The target was an excisionase-family DNA binding domain-containing protein from Selenomonas, or possibly one domain of it.

Target sequence: MLYEQKILLTVKEFAKVSGLGETCIRNLVRVDGFPVLKNGRKYMIHRQAADKWLEEQAKGTGGHRAAV

Starting minibinder, 94 residues: SALAKLPYLLLALARVRVSRNGKERGPIYVPHAGAFASKKEARRELRRLRKSRRYRRRIRRKVRRKGYRVKRIRIMGYFISKKYARRIRAAAAQ

Computed backbone of the complex, before any changes:
Amino acid sequence: MLYEQKILLTVKEFAKVSGLGETCIRNLVRVDGFPVLKNGRKYMIHRQAADKWLEEQAKGTGGHRAAV
Amino acid sequence: SALAKLPYLLLALARVRVSRNGKERGPIYVPHAGAFASKKEARRELRRLRKSRRYRRRIRRKVRRKGYRVKRIRIMGYFISKKYARRIRAAAAQ
Repeated sequence: MLYEQKILLTVKEFAKVSGLGETCIRNLVRVDGFPVLKNGRKYMIHRQAADKWLEEQAKGTGGHRAAV
Repeated sequence: SALAKLPYLLLALARVRVSRNGKERGPIYVPHAGAFASKKEARRELRRLRKSRRYRRRIRRKVRRKGYRVKRIRIMGYFISKKYARRIRAAAAQ
């Protein structure tokens, strides 16, 4: 899949890579600190930063307290 | 890493309707993630979070510290693909 090597992904492309629904990602890009770039009306997701961000959110269940 | 053994990642998003100075703002999204050995366990945790008064109180506290009044909380759950969850967590083990 060509978009697996891209640095910046659209919402649709990130959905395909992550297995998350597009509706989820449209909500996720509104979370404070989620690594997106607005290009006019479009959101571009930084692939590697999003991977790191999601992993950081998950750390709280593996032996750390939840950040919520 | 120990997290690589838990291939199912739940992403819970609390969508919080808020107001400030009598004006509706937001919404604000508060994330919570968990890693699980099975999708069944991940679904069970989501059901628990949706019913949890303690979890909702924690969300309200976080939002109120930002200067907002909480109007409504809706908890949505999403499951990250097994392949992707393993990739992001394997990278953290290095």

The target site was mostly helical, mixing hydrophobic residues such as Leu20, Leu28, Trp53 and Leu54 with polar ones such as Asn27 and Asp51. The binder met it mainly through strands 1, 3 and 4, nearby loops and helix 3. All structures and effects described here came from computation, not experiment.

## Variant 1: Leu13Met

With Leu13Met, the predicted interface was worse than the starting design's. On strand 1, leucine had rested against target Asn27 and Leu28. The methionine variant could not be placed reliably, leaving the cause uncertain, and leucine stayed.

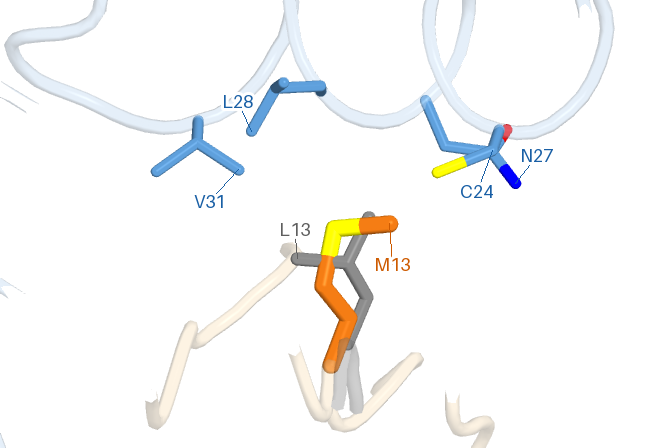
Leu13Met, with the old side chain gray, the new one orange, and target Cys24, Asn27, Leu28 and Val31 blue. These views use one predicted model apiece and draw its polar contacts as dashes; the discussion ignores those that don't recur across predictions.

## Variant 2: Tyr29Phe

Tyr29Phe was expected to leave the binder better able to bind, and was carried forward. Both rings lay against target Asn27, Arg30 and Val31 from strand 3, but phenylalanine gave up the hydrogen bond to Asn27. That bond may not have repaid the cost of taking a hydroxyl out of water.

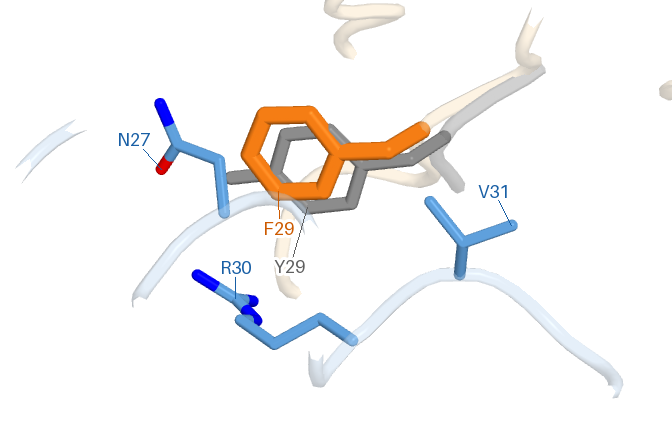
Tyr29Phe with target Asn27, Arg30 and Val31.

## Variant 3: Ile80Leu

In the modelling, Ile80Leu appeared to boost binding, and it joined Tyr29Phe. This loop residue kept its contact with target Leu20 but left Leu54, while binder Ser81 lost a hydrogen bond to the target's Ser18 backbone. These losses did not explain the gain.

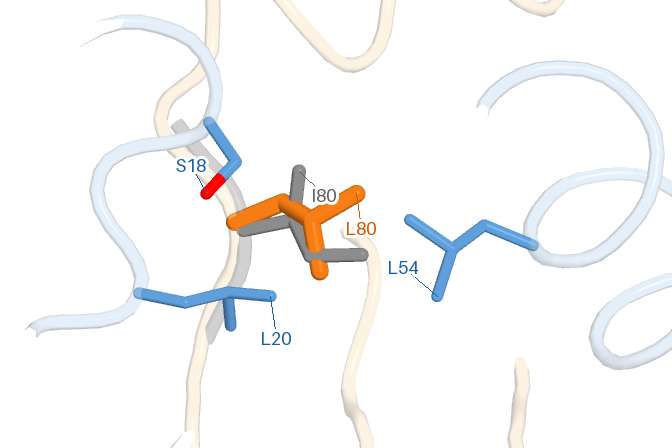
Ile80Leu with target Ser18, Leu20 and Leu54.

## Variant 4: Ala91Leu

The computed interface for Ala91Leu was worse than that of the best design so far, so alanine stayed. It had made no lasting contact from helix 3, whereas leucine reached target Asp51, perhaps shielding that carboxylate from water without offering a polar partner.

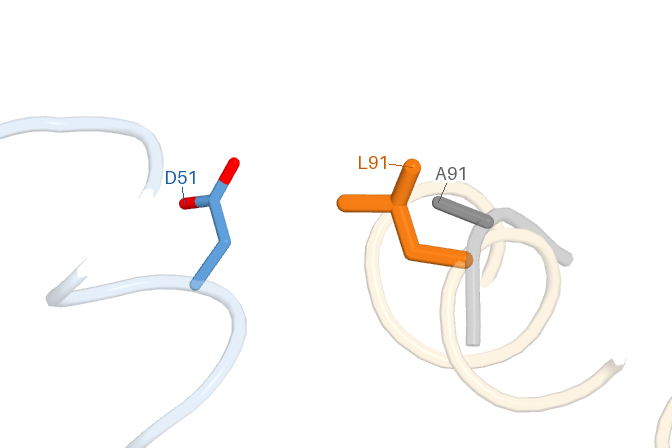
Ala91Leu beside target Asp51.

## Variant 5: Leu11Tyr

Leu11Tyr was predicted to leave the binder far less able to bind, and was dropped. Leucine on strand 1 had touched target Leu28. No dependable arrangement emerged for tyrosine, so poor accommodation of its ring was only a guess.

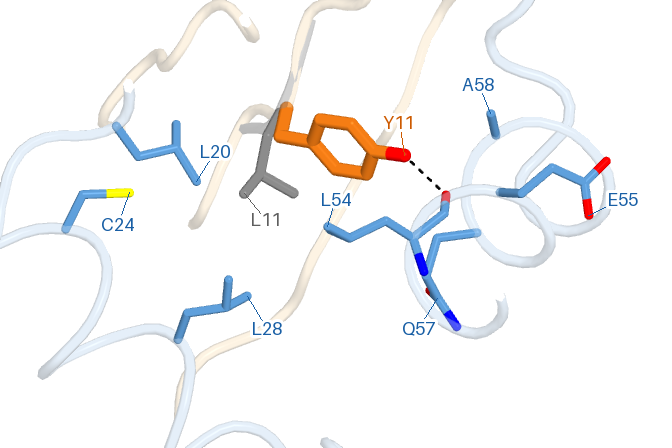
Leu11Tyr amid target residues including Leu20, Cys24, Leu28 and Leu54.

## Variant 6: Leu9Ile

As modelled, Leu9Ile appeared to boost binding greatly, and was kept. Leucine on strand 1 had only grazed target Ala58, while isoleucine settled against it. Branching nearer the backbone probably improved that fit, and also tends to suit strands.

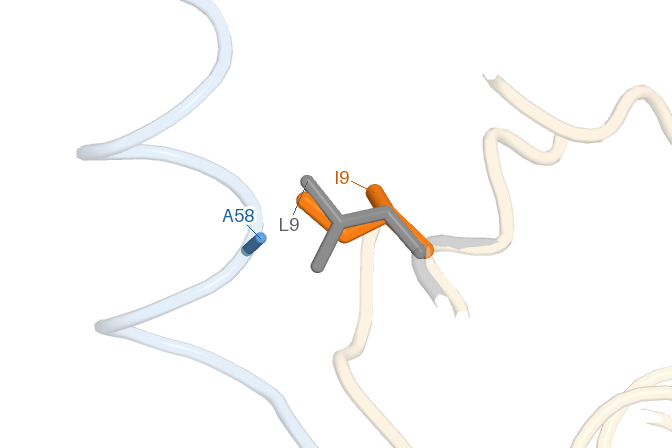
Leu9Ile beside target Ala58.

## Variant 7: Leu11Phe

Leu11Phe gave a far worse predicted interface than the best design so far, and was discarded. The ring kept leucine's contacts, by then target Leu20 and Leu28, and added Cys24, Trp53 and Leu54, but binder Leu13 lost target Leu28. Together with the tyrosine result, this suggested that aromatic bulk here disturbed neighbouring packing.

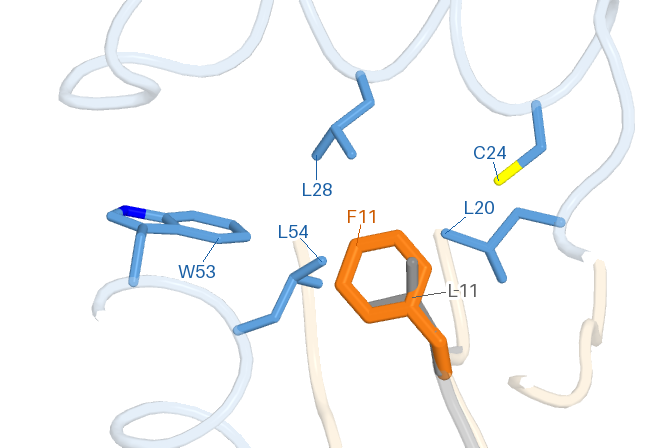
Leu11Phe with target Leu20, Cys24, Leu28, Trp53 and Leu54.

## Variant 8: Glu41Ala

The Glu41Ala variant was expected to bind about as well as the best design so far, and was not adopted. A faint contact from helix 1 to target His64 vanished, and binder Arg48 came near the similarly charged target Arg65. Neither change seemed to matter much.

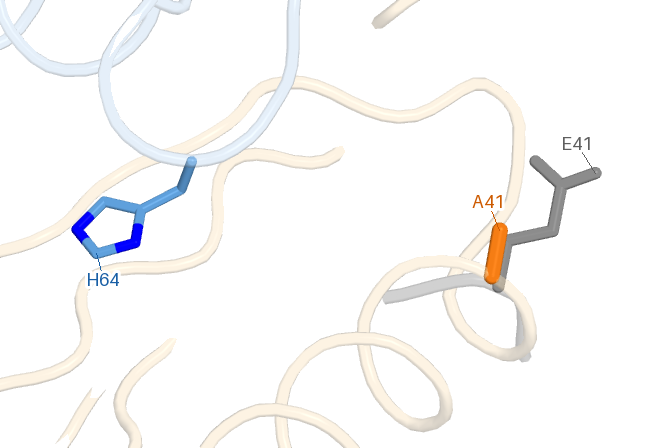
Glu41Ala beside target His64.

## Variant 9: Met76Trp

Computationally, Met76Trp appeared neutral, so methionine remained. It had brushed target Asn27 from strand 4, and tryptophan found no consistent partner. The larger side chain presumably added little to the interface.

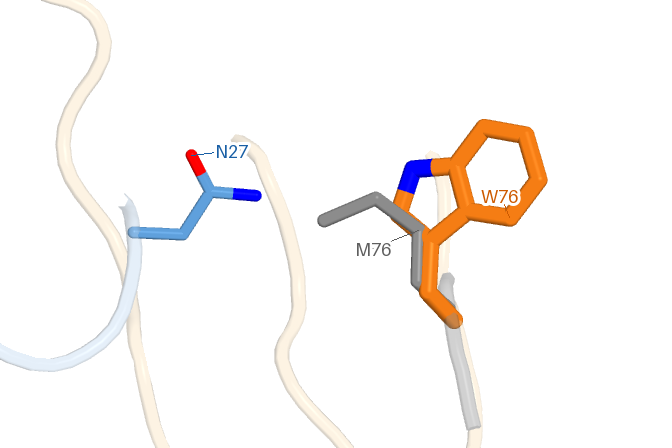
Met76Trp beside target Asn27.

## Variant 10: His32Asn

The predicted interface for His32Asn roughly equalled that of the best design so far, which kept histidine. On strand 3, histidine had leaned on target Thr61, while asparagine only skimmed Thr61 and Gly63. The firmer contact was apparently worth little.

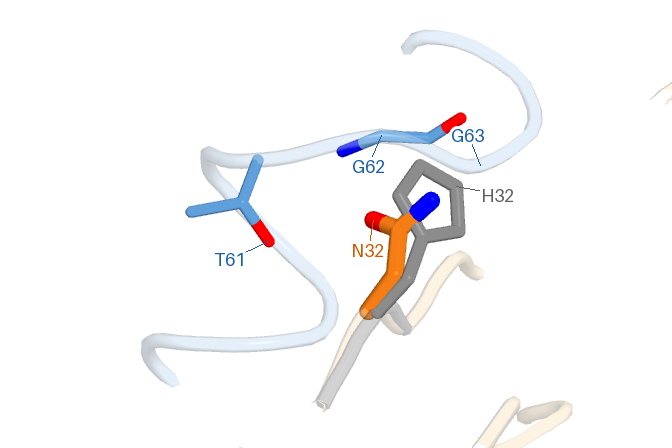
His32Asn with target Thr61, Gly62 and Gly63.

## Variant 11: Leu3Ala

Leu3Ala was expected to leave binding about the same, and was not retained. Shortening this loop residue removed only a marginal contact with target Glu55, so there was probably little to lose.

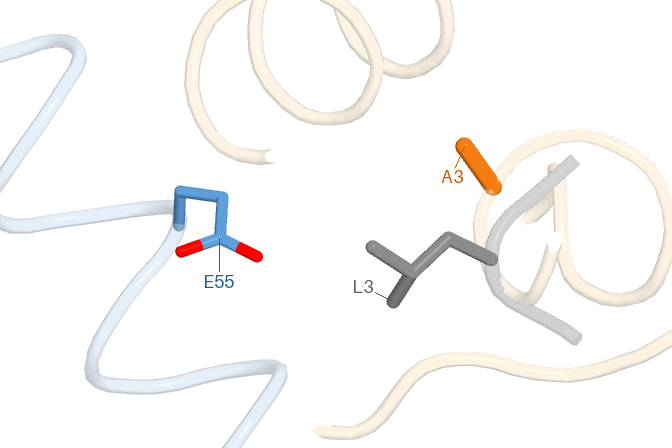
Leu3Ala beside target Glu55.

## Variant 12: Gly34Ile

In the calculations, Gly34Ile appeared to compromise binding severely, and glycine stayed. On strand 3, it had lightly touched target Ala58 and Gly62. Isoleucine met target Thr61, but binder Leu13 lost target Leu28, and binder Lys66 lost its salt bridge to target Asp32. The added bulk may have shifted the whole binder.

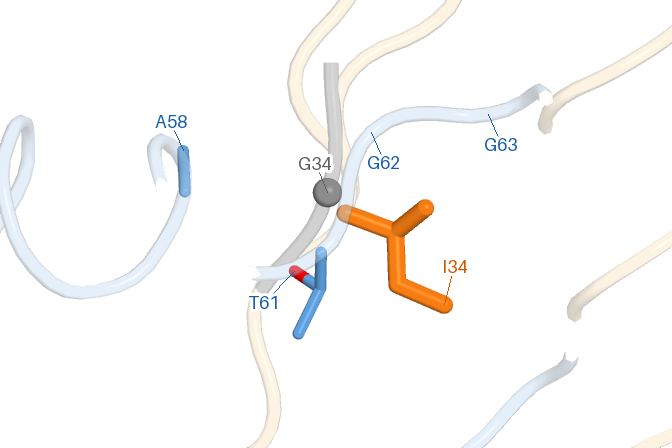
Gly34Ile with target Ala58, Thr61, Gly62 and Gly63.

## Variant 13: Tyr84Gln

With Tyr84Gln, the computed interface was far worse than that of the best design so far, and tyrosine stayed. From helix 3, it had covered target Phe14, Val17, Ser18, Asp51 and Leu54 and hydrogen-bonded to Asp51. Glutamine instead touched target Gly19 and hydrogen-bonded to its backbone. Binder Leu11 lost target Leu20, and binder Ser81 lost the backbone-to-backbone hydrogen bond it was by then making with target Ser18. Gains elsewhere, including a hydrogen bond from binder Tyr78 to target Asn27, apparently could not replace the ring's broad packing.

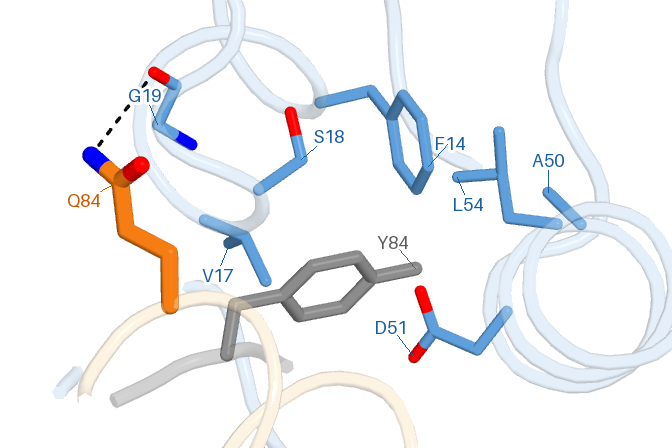
Tyr84Gln amid target residues including Phe14, Ser18, Gly19 and Asp51.

## Variant 14: Leu80Arg

Leu80Arg was predicted to leave the binder much less able to bind, and was dropped. Arginine traded leucine's contact with target Leu20 for one with Gly19 and a hydrogen bond to the Ser18 backbone. Binder Leu11 and Tyr78 gained contacts, but Ile9 lost target Ala58, Tyr84 lost target Phe14, and Ser81 lost its backbone bond. A long, charged side chain probably suited this hydrophobic spot poorly.

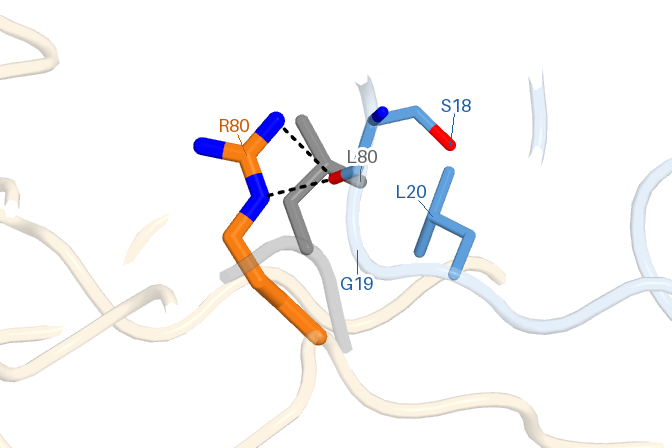
Leu80Arg with target Ser18, Gly19 and Leu20.

## Variant 15: Tyr84Met

As modelled, Tyr84Met appeared to weaken binding sharply, and was set aside. Of tyrosine's target partners, methionine retained only Phe14 and Ser18, and binder Leu11 again lost target Leu20. Like glutamine, it suggested that a flexible chain could not stand in for the ring and its hydroxyl, though neither variant separated those two features.

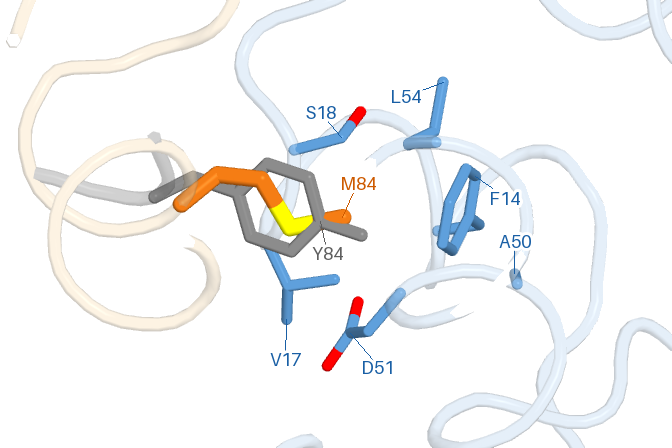
Tyr84Met amid target residues including Phe14, Ser18, Asp51 and Leu54.

## Variant 16: Ala35Tyr

The predicted interface for Ala35Tyr was worse than that of the best design so far, so alanine remained. From strand 3, it had grazed target Ala58, Gly63 and His64. Tyrosine pressed against target Ala58 and Lys59 and formed a backbone hydrogen bond with target Ala66. However, binder Ile9 and Leu11 lost target Ala58 and Leu20 respectively, which may have outweighed those additions.

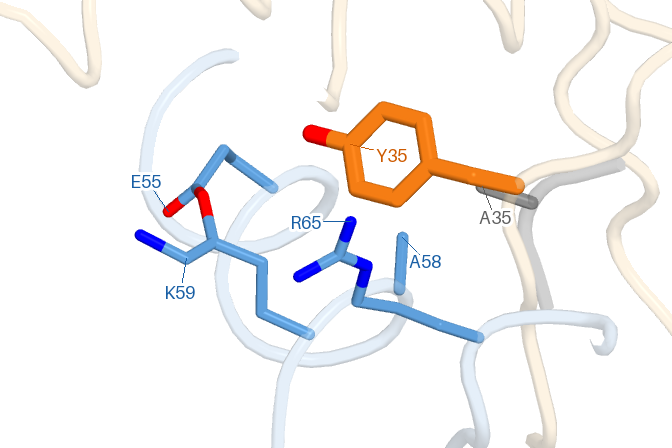
Ala35Tyr with target Glu55, Ala58, Lys59 and Arg65.

## The final design

The best design overall carried Leu9Ile+Tyr29Phe+Ile80Leu. Its interface was modelled with confidence, and it was predicted to bind far better than the starting design.

Final sequence: SALAKLPYILLALARVRVSRNGKERGPIFVPHAGAFASKKEARRELRRLRKSRRYRRRIRRKVRRKGYRVKRIRIMGYFLSKKYARRIRAAAAQ

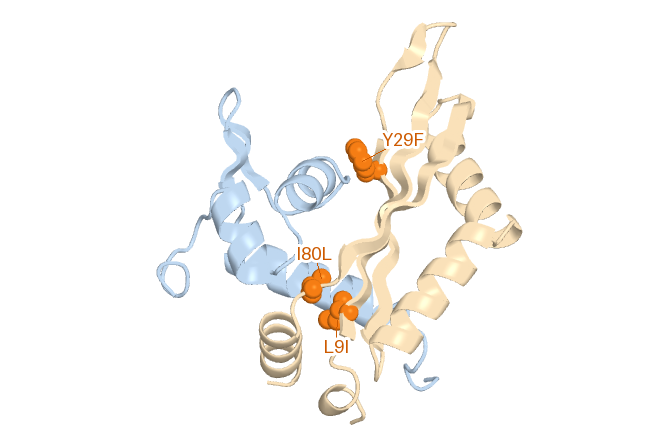
The final complex, with the target pale blue, the binder pale orange and the side chains that differ from the start as orange spheres.

On the binder's strands, the predictions favored closely fitting hydrophobic side chains: isoleucine at 9 against target Ala58, leucines at 11 and 13 around target Leu28, and phenylalanine at 29 over target Asn27 and Arg30. They also favored leucine at 80 against target Leu20, and tyrosine at 84 spanning target Phe14 and Leu54 while hydrogen-bonding to Asp51. Binder Pro31 and Ile88 added packing, and Lys66 and Arg89 formed salt bridges with target Asp32 and Glu55, though none of these was varied.

The replacements at binder positions 3, 32, 41 and 76 made little predicted difference. The predictions disfavored aromatic rings at 11, methionine at 13, arginine at 80, flexible substitutes at 84, and added bulk at 34, 35 and 91. They generally favored preserving the central packing over reaching for extra contacts with larger side chains.